# Side-chain swaps in a minibinder against a tail fiber assembly protein

The starting design is an 87-residue minibinder that meets its target, a tail fiber assembly protein from Enterobacterales, with several strands and loops. Structures and binding effects here may look convincing, but all are computed and none is measured.

Target sequence: MSFKMNEAAQTIKIYNLRADTQEFIGAGDAYIAPHTGLPAYCTDIEPPKIPDNHVAIFDEKKLLWTLVEDHRSKTVYDTRTGNAITVTEIGPLPDHSTSLSPDGVYQKWNGKAWCFSVKN

Starting design: MVKVEEVKVTIGGRPLELIFQEGDENPYVKVRDLDKPNRFYSFQYYEPEDEDEEPRVYVYPSPDDVREILEAKPEIAEIFEEFLRRR

Predicted structure:
């Protein structure tokens, strides 16, 4: 159980959520009138410390935070095709991806680097 | 269906990000001060079910550095009404 309504007005720290992803987007203070609940899209449960390349996602049913990798806006390269991928989803980097850009034609990924390879 | 839209605006010299959020509940706008990125303010537009009550805006500000945002409330309301109109 998290927030409880009170007979007196309260000023409490809240932790704001992005409505579509439930990710933590920033803390704020909330003035709560007597017998009034929390505003929408927030929780009074403090998130854990968030490491680099992560976000905290809140589960409103379980009242729990989960740390998830976040690489959105990064560019990586598909190791099968050499094509650039801009990451748009929360989560680990895509399978078959590298941050190393291929440097020209006939580049084949060998598991660690792009290597020149003429095949047929 | 959940909709989120972000708008950047400068009010009273203050760079703000407005985050309009709509789900199963009444629409909200969360305001982020880009100079103080861990500070958020919430504005909820409330239309009462009782037609005798007037609509109102609840404000959940941090007490610090909020006056300029409150003084710009008509501008925020106009941006918020534009968001609702685009639904």
């Amino acid at each position: 159980m998290s927030f409880k309504m009170n007979e007196a007005a309260q000023t409490i720290k809240i932790y704001n959520l992005r409505a579509d992803t439930q990710e933590f987007i920033g803390a704020g203070d909330a003035y709560i009138a007597p017998h009034t609940g929390l505003p929408a899209y927030c929780t009074d449960i403090e998130p854990p410390k968030i490491p680099d390349n992560h976000v905290a996602i809140f589960d409103e049913k379980k009242l729990l935070w989960t740390l998830v990798e976040d690489h959105r806006s990064k560019t990586v390269y598909d190791t099968r095709t050499g094509n650039a991928i801009t990451v748009t989803e929360i989560g680990p980097l895509p399978d078959h991806s590298t941050s190393l850009s291929p440097d020209g034609v006939y580049q084949k990924w060998n598991g660690k680097a792009w290597c020149f390879s003429v095949k047929n | 269906m959940v909709k989120v839209e972000e708008v950047k605006v400068t009010i009273g010299g203050r760079p703000l990000e407005l985050i309009f959020q709509e789900g199963d509940e009444n629409p909200y706008v969360k305001v982020r001060d880009l100079d103080k990125p861990n500070r958020f303010y919430s504005f909820q537009y409330y239309e009462p079910e009782d037609e005798d009550e007037e609509p109102r805006v609840y404000v959940y500000p941090s007490p610090d550095d909020v006056r300029e945002i409150l003084e710009a409330k008509p501008e925020i309301a106009e941006i918020f009404e534009e968001f609702l109109r685009r639904r």

The binder's Val2, Val4 and Glu6 lie along the target's Arg18–Asp20 loop. Its Gln21, Gly23, Tyr28 and Lys30 gather around target Tyr41, while Phe40 rests on target Asn16, Ile25 and Gly26, and Tyr60 on target Ala30, Ile32 and Pro39.

Every swap is in the binder. Each candidate is built on and compared with the reference, meaning the best design so far, initially the starting one.

## Tyr28 to Ala, Tyr46 to Ile, Asp52 to Glu

With alanine in place of Tyr28, isoleucine in place of Tyr46 and glutamate in place of Asp52, predicted binding is improved. On strand 3, Tyr28 lay against target Pro39, Ala40 and Tyr41 and hydrogen-bonded to the Ala40 backbone. Alanine touches only Tyr41, but binder Glu25 now packs against target Ala40 and hydrogen-bonds with Tyr41.

Removing the ring may let that loop settle closer, though the other swaps, both without steady target contact, could contribute. This candidate becomes the reference.

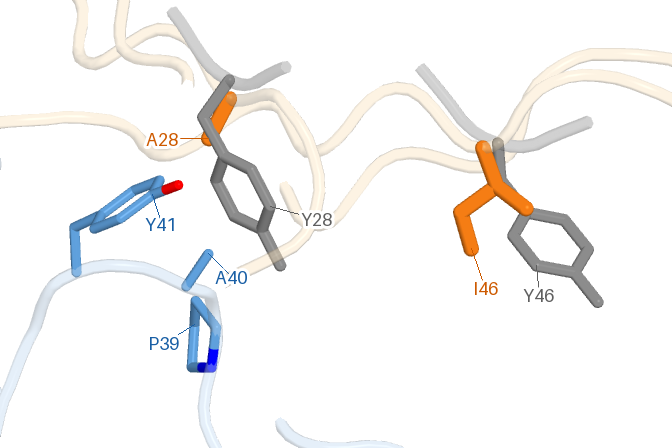
Tyr28 to Ala and Tyr46 to Ile, with old side chains gray, new ones orange, and target Pro39, Ala40 and Tyr41 blue. These views use one predicted model apiece and draw its polar contacts as dashes; the text counts only contacts that most of the models share.

## Ala28 to Glu, Val59 to Phe

Glutamate in place of Ala28 and phenylalanine in place of Val59 leave predicted binding essentially unchanged. Glu28 touches target Tyr41 as alanine did, and Phe59 only grazes target Tyr31. A few contacts elsewhere disappear without apparent cost, and the reference stays.

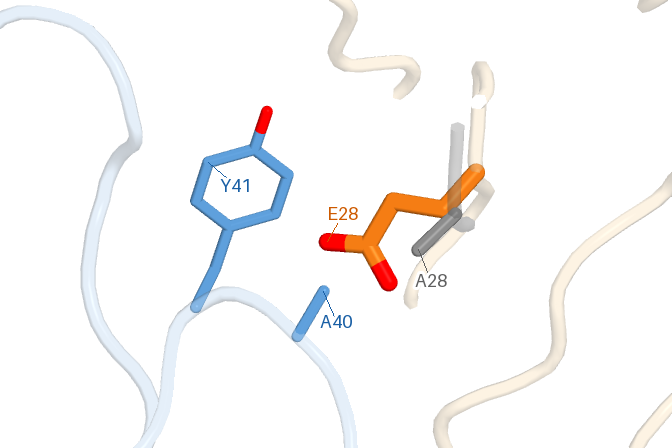
Ala28 to Glu beside target Ala40 and Tyr41.

## Glu6 to Lys, Ala28 to Gly, Tyr58 to Ser

This candidate has lysine in place of Glu6, glycine in place of Ala28 and serine in place of Tyr58. Predicted binding is reduced. On strand 1, a salt bridge to target Arg18 gives way to neighboring positive charges. Gly28 loses hold of target Tyr41, and Ser58 gives up light contact with target Tyr31 and Ala33. Repulsion or lost packing could be responsible, and none of the swaps is kept.

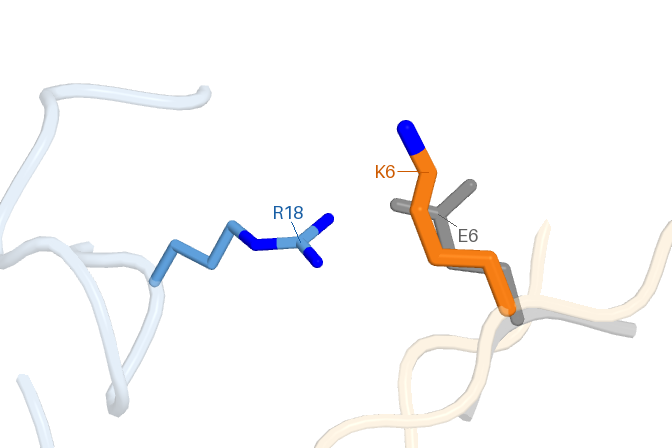
Glu6 to Lys near target Arg18.

## Val2 to Thr, Asn26 to Arg

Threonine in place of Val2, together with arginine in place of Asn26, gives improved predicted binding. Both sit in loops: position 2 still packs against target Ala19 and Asp20, and position 26 still skims target Ala40 and Tyr41. Threonine resembles valine in shape and may better suit a polar neighbor, but the contacts don't explain the gain. Both swaps carry forward.

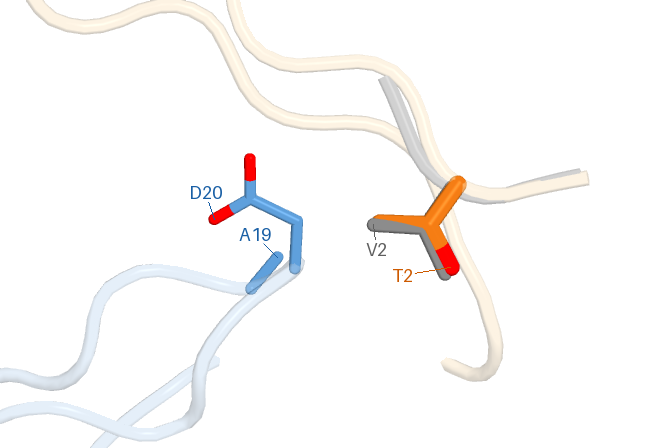
Val2 to Thr beside target Ala19 and Asp20.

## Ile19 to Tyr, Gln21 to Met, Ser42 to Thr

Predicted binding is about unchanged with tyrosine in place of Ile19, methionine in place of Gln21 and threonine in place of Ser42. On strand 2, Tyr19 makes fuller contact with target Ile25. Met21 adds packing against target Arg18 but cannot make glutamine's hydrogen bonds to the backbone of target Leu17 and Ala19. Thr42 stays against target Pro39. Gains and losses may cancel, and the reference stands.

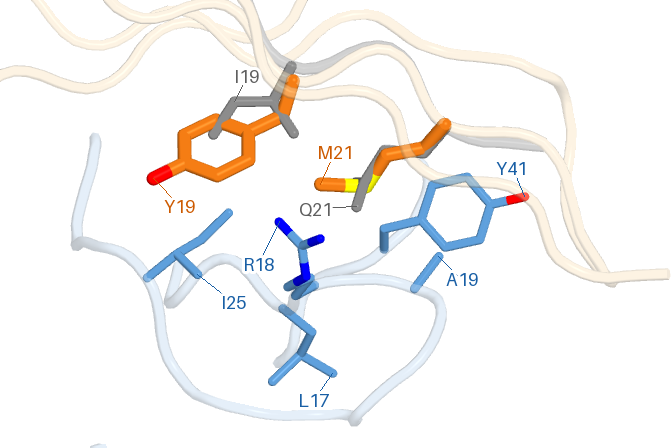
Gln21 to Met and Ile19 to Tyr, with target Leu17, Arg18, Ala19, Ile25 and Tyr41.

## Pro61 to Val

With valine in place of Pro61, predicted binding is improved. This loop position hardly touches the target either way, but binder Tyr60 gains packing against target Leu38, and binder Ser62 against target Tyr31. Releasing proline's backbone constraint probably helps those neighbors fit. Val61 joins the reference.

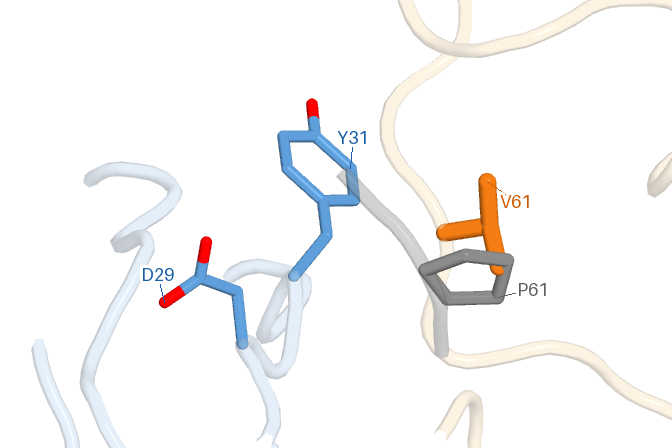
Pro61 to Val near target Asp29 and Tyr31.

## Glu6 to Tyr, Gln44 to Asn

Tyrosine in place of Glu6 and asparagine in place of Gln44 leave predicted binding practically unchanged. The salt bridge to target Arg18 goes, and the ring only brushes Arg18 and Ile25. Position 44 remains at the fringe of target Pro39 and Ala40. The salt bridge therefore looks dispensable, although the reference keeps Glu6 and Gln44.

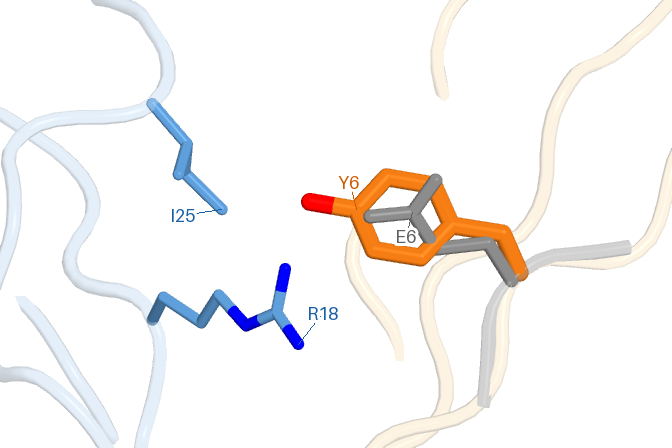
Glu6 to Tyr near target Arg18 and Ile25.

## Glu22 to Leu

Leucine in place of Glu22 sharply reduces predicted binding. The glutamate, at the end of strand 2, only grazed target Tyr41, and leucine makes no lasting contact. Yet binder Gly23 loses its backbone hydrogen bond to Tyr41, and binder Glu25 and Thr2 lose packing. An acidic side chain here may help shape the adjoining loop. Glu22 stays.

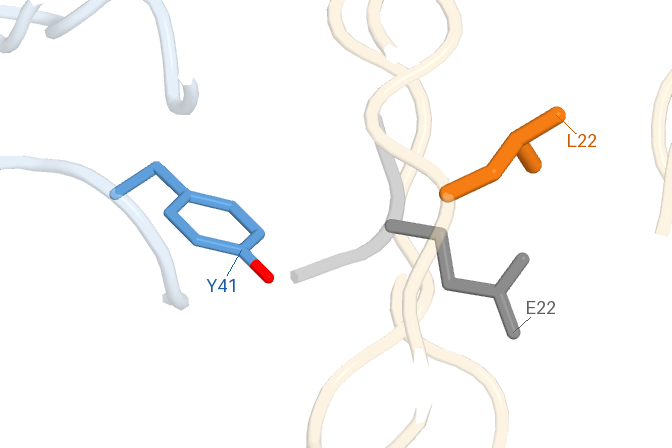
Glu22 to Leu near target Tyr41.

## Val61 to Leu

Predicted binding is reduced with leucine in place of Val61. Both make only glancing contact with target Tyr31, and the binder even gains contacts through Phe40 and Gln44, so the contacts don't account for the drop. Valine's compact, beta-branched shape may suit this backbone better than either leucine or proline, and it is retained.

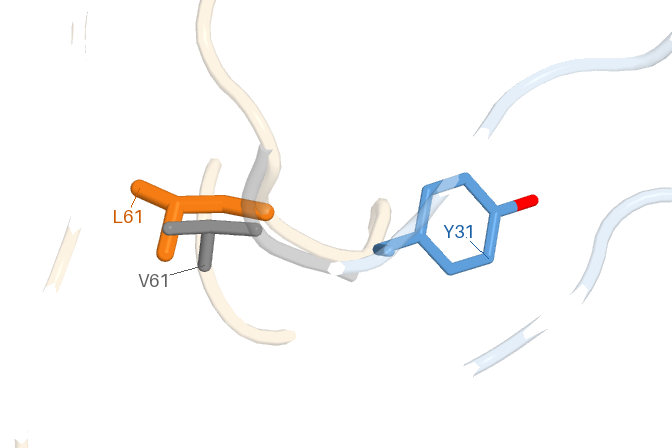
Val61 to Leu near target Tyr31.

## Gly23 to Leu, Arg26 to Thr

Here leucine goes in place of Gly23 and threonine in place of Arg26, and predicted binding is reduced. Leu23 keeps the backbone hydrogen bond to target Tyr41 and adds packing, while Thr26 gains its own backbone bond to Tyr41. However, binder Glu25 loses its backbone bond there and its packing against target Ala40. The loop may need glycine's flexibility, arginine, or both. The candidate is set aside.

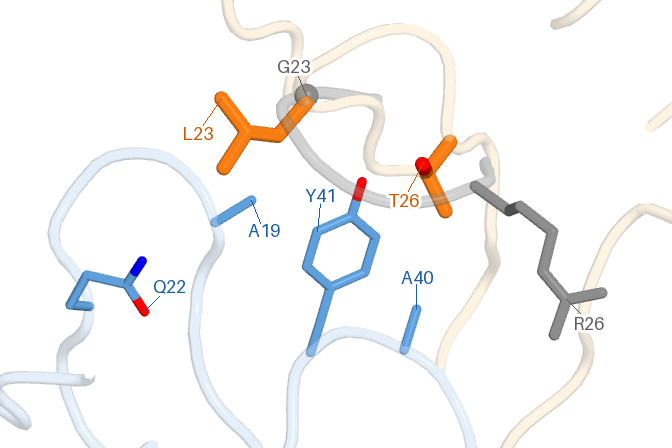
Gly23 to Leu and Arg26 to Thr, with target Ala19, Gln22, Ala40 and Tyr41.

## Asp24 to Glu, Arg26 to Trp

With glutamate in place of Asp24 and tryptophan in place of Arg26, predicted binding is reduced. Both loop positions stay at the margin of target Tyr41, and the large ring finds no new packing. The contacts offer no explanation, and the reference holds.

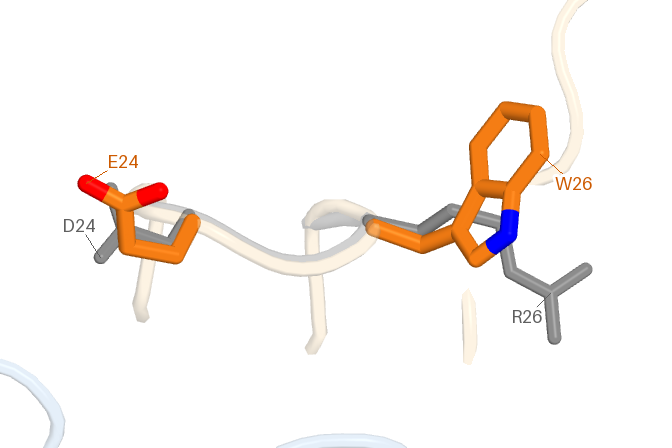
Arg26 to Trp and Asp24 to Glu, with no target residue close enough to draw.

## Glu22 to Asp, Ser62 to Pro

Aspartate in place of Glu22 and proline in place of Ser62 bring improved predicted binding. Asp22 keeps the negative charge and the light touch on target Tyr41. Position 62 shifts its packing from target Tyr31 to Thr11 and Asp29, and proline may stiffen the loop leading into helix 1. Either swap could be the cause, and both enter the reference.

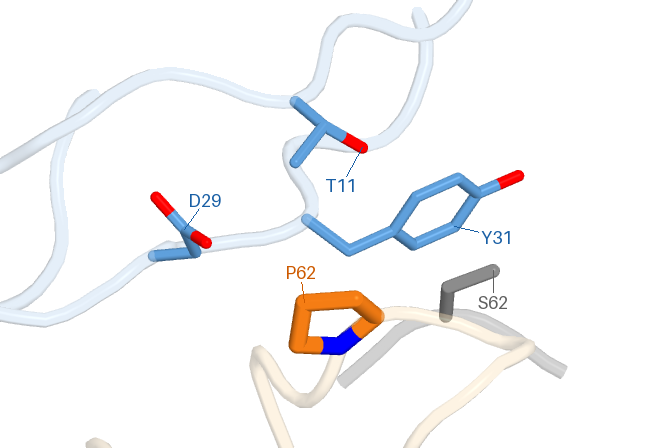
Ser62 to Pro, with target Thr11, Asp29 and Tyr31.

## Tyr60 to Leu, Pro63 to Lys

Predicted binding is greatly reduced with leucine in place of Tyr60 and lysine in place of Pro63. Tyr60 covered target Ala30, Ile32 and Pro39 and paired backbone to backbone with Tyr31, whereas leucine merely grazes Tyr31. In helix 1, Lys63 loses proline's packing against that same target ring. Together the swaps appear to unseat this end of the interface, and neither is kept.

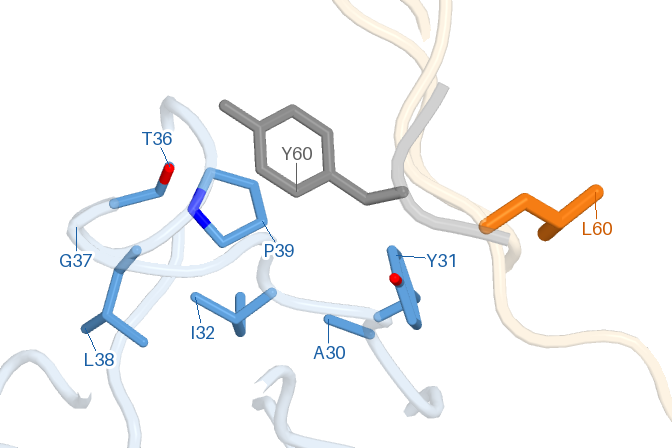
Tyr60 to Leu, with target Ala30 to Ile32 and Thr36 to Pro39.

## Asp22 to Met, Lys30 to Arg, Pro63 to Val

This candidate puts methionine in place of Asp22, arginine in place of Lys30 and valine in place of Pro63. Predicted binding is much reduced. On strand 3, Arg30 preserves lysine's hydrogen bonds to target Asn16 and the Ala40–Tyr41 backbone but loses its packing against Tyr41. Val63 makes no lasting contact with target Tyr31. Met22 is hydrophobic, like the leucine that fared poorly there, so all three swaps are suspects. The reference remains.

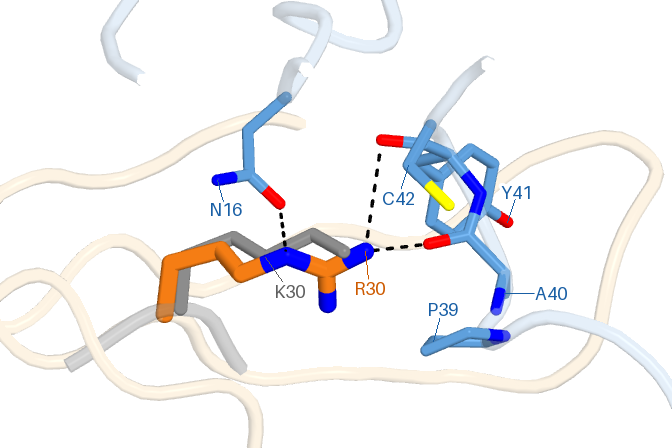
Lys30 to Arg, with target Asn16 and Pro39 to Cys42.

## Val4 to Tyr, Glu25 to Leu, Pro62 to Phe

Tyrosine in place of Val4, leucine in place of Glu25 and phenylalanine in place of Pro62 reduce predicted binding. Tyr4 leaves target Ala19 and Asp20 for Ile25. Leu25 removes a negative charge near target Glu60 but sacrifices a side-chain hydrogen bond to the Tyr41 backbone. Phe62 trades target Thr11 for Ala30 and Tyr31.

Binder Glu6, Lys30 and Arg32 also lose polar contacts, which the new contacts apparently fail to repay. These swaps are dropped.

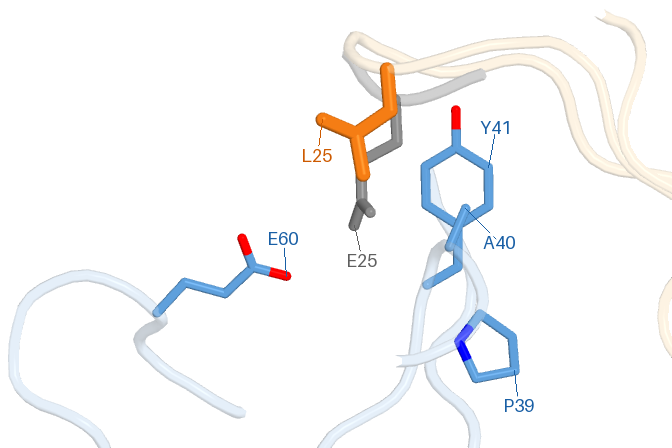
Glu25 to Leu, with target Pro39, Ala40, Tyr41 and Glu60.

## Glu5 to Lys, Glu53 to Asp

With lysine in place of Glu5 and aspartate in place of Glu53, predicted binding is essentially unchanged. Neither position makes steady target contact, which probably explains why even a charge reversal passes unnoticed. Binder Phe40 gains packing against target Ala27, but the reference stays.

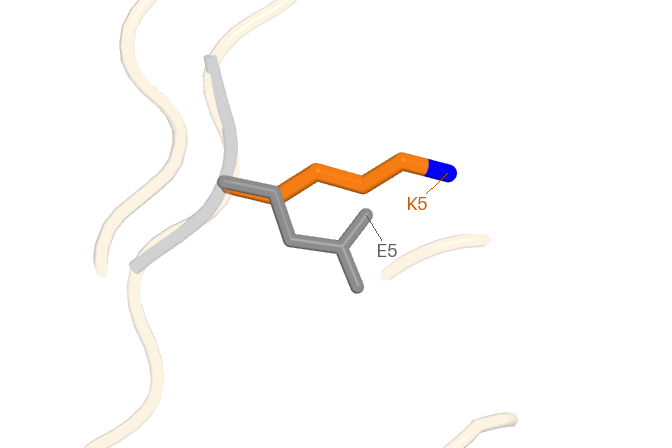
Glu5 to Lys, with no target residue within drawing range.

## Val7 to Ile

Isoleucine in place of Val7 leaves predicted binding about unchanged. Both are beta-branched residues suited to a strand, and neither engages the target. Val7 remains.

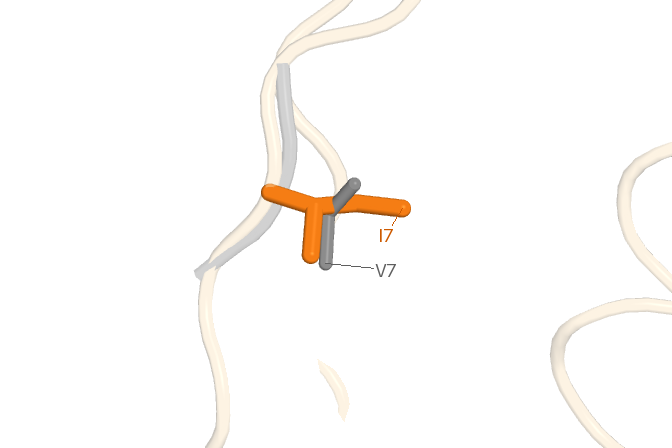
Val7 to Ile, with no target residue near enough to show.

## Gly12 to Lys

Predicted binding is virtually unchanged with lysine in place of Gly12. This loop position has no persistent target contact before or after, so the added charge seems to find no partner. The reference keeps glycine.

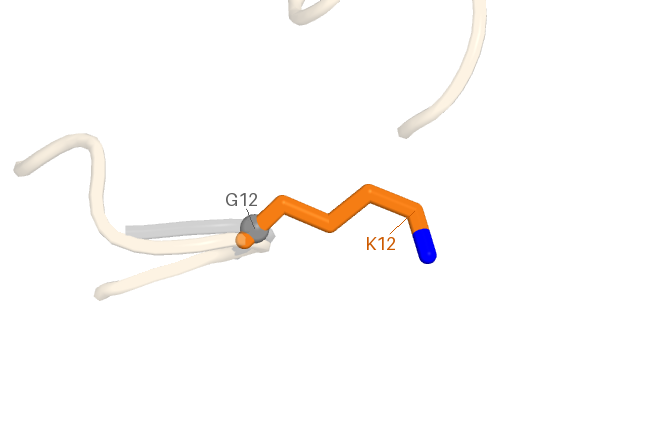
Gly12 to Lys, with no target residue close enough to appear.

## Lys30 to Thr, Tyr60 to Trp

Threonine in place of Lys30 and tryptophan in place of Tyr60 strongly reduce predicted binding. Threonine, presumably too short, loses the hydrogen bonds to target Asn16, Ala40 and Tyr41. Trp60 still covers target Ala30, Ile32 and Pro39, but its backbone pairing with Tyr31 is gone. Either loss could matter, and the candidate is discarded.

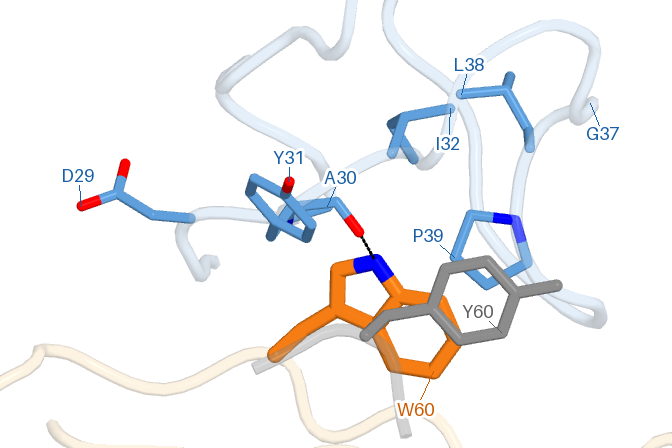
Tyr60 to Trp, with target Asp29 to Ile32 and Gly37 to Pro39.

## What this target wants

The best design is the candidate that introduced Asp22 and Pro62, and it also carries Thr2, Arg26, Ala28, Ile46, Glu52 and Val61. Its predicted binding is greatly improved over the start, and its interface is modelled with confidence.

Final design: MTKVEEVKVTIGGRPLELIFQDGDERPAVKVRDLDKPNRFYSFQYIEPEDEEEEPRVYVYVPPDDVREILEAKPEIAEIFEEFLRRR

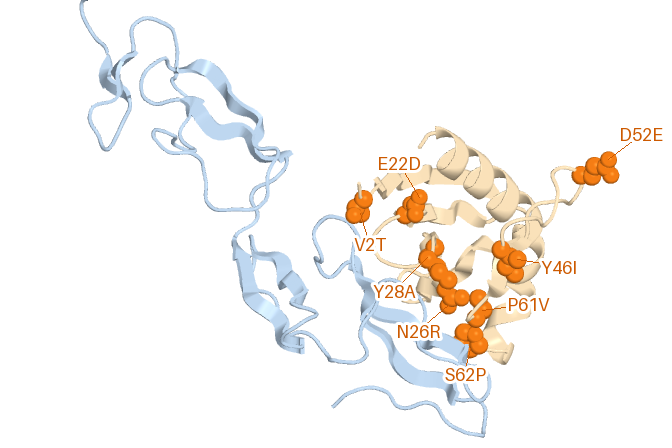
The final complex, with the target pale blue, the binder pale orange, and side chains that differ from the start as orange spheres.

Around target Tyr41, the predictions favor a binder loop with Gly23 and a hydrogen-bonding Glu25, supported by acidic Asp22 and by Arg26. Alanine is enough at binder position 28, and Lys30 supplies a long, slender link from target Asn16 to the Ala40–Tyr41 backbone.

Along the target's Asp29–Ile32 strand, they favor the binder's aromatic Tyr60 with its backbone pairing, compact Val61, and prolines at 62 and 63. The binder's small Thr2 and Val4 cover the target's Arg18–Asp20 loop alongside Gln21, and its Phe40, never swapped, covers target Asn16, Ile25 and Gly26.

The clearest things to avoid in the binder, each shown by a lone swap, are leucine at 22 and leucine or proline at 61. Evidence from combined swaps also argues against a positive charge facing target Arg18 and against replacing Lys30, Tyr60 or Pro63. Throughout, the predictions tend to favor preserving hydrogen bonds to the target's backbone over adding hydrophobic bulk.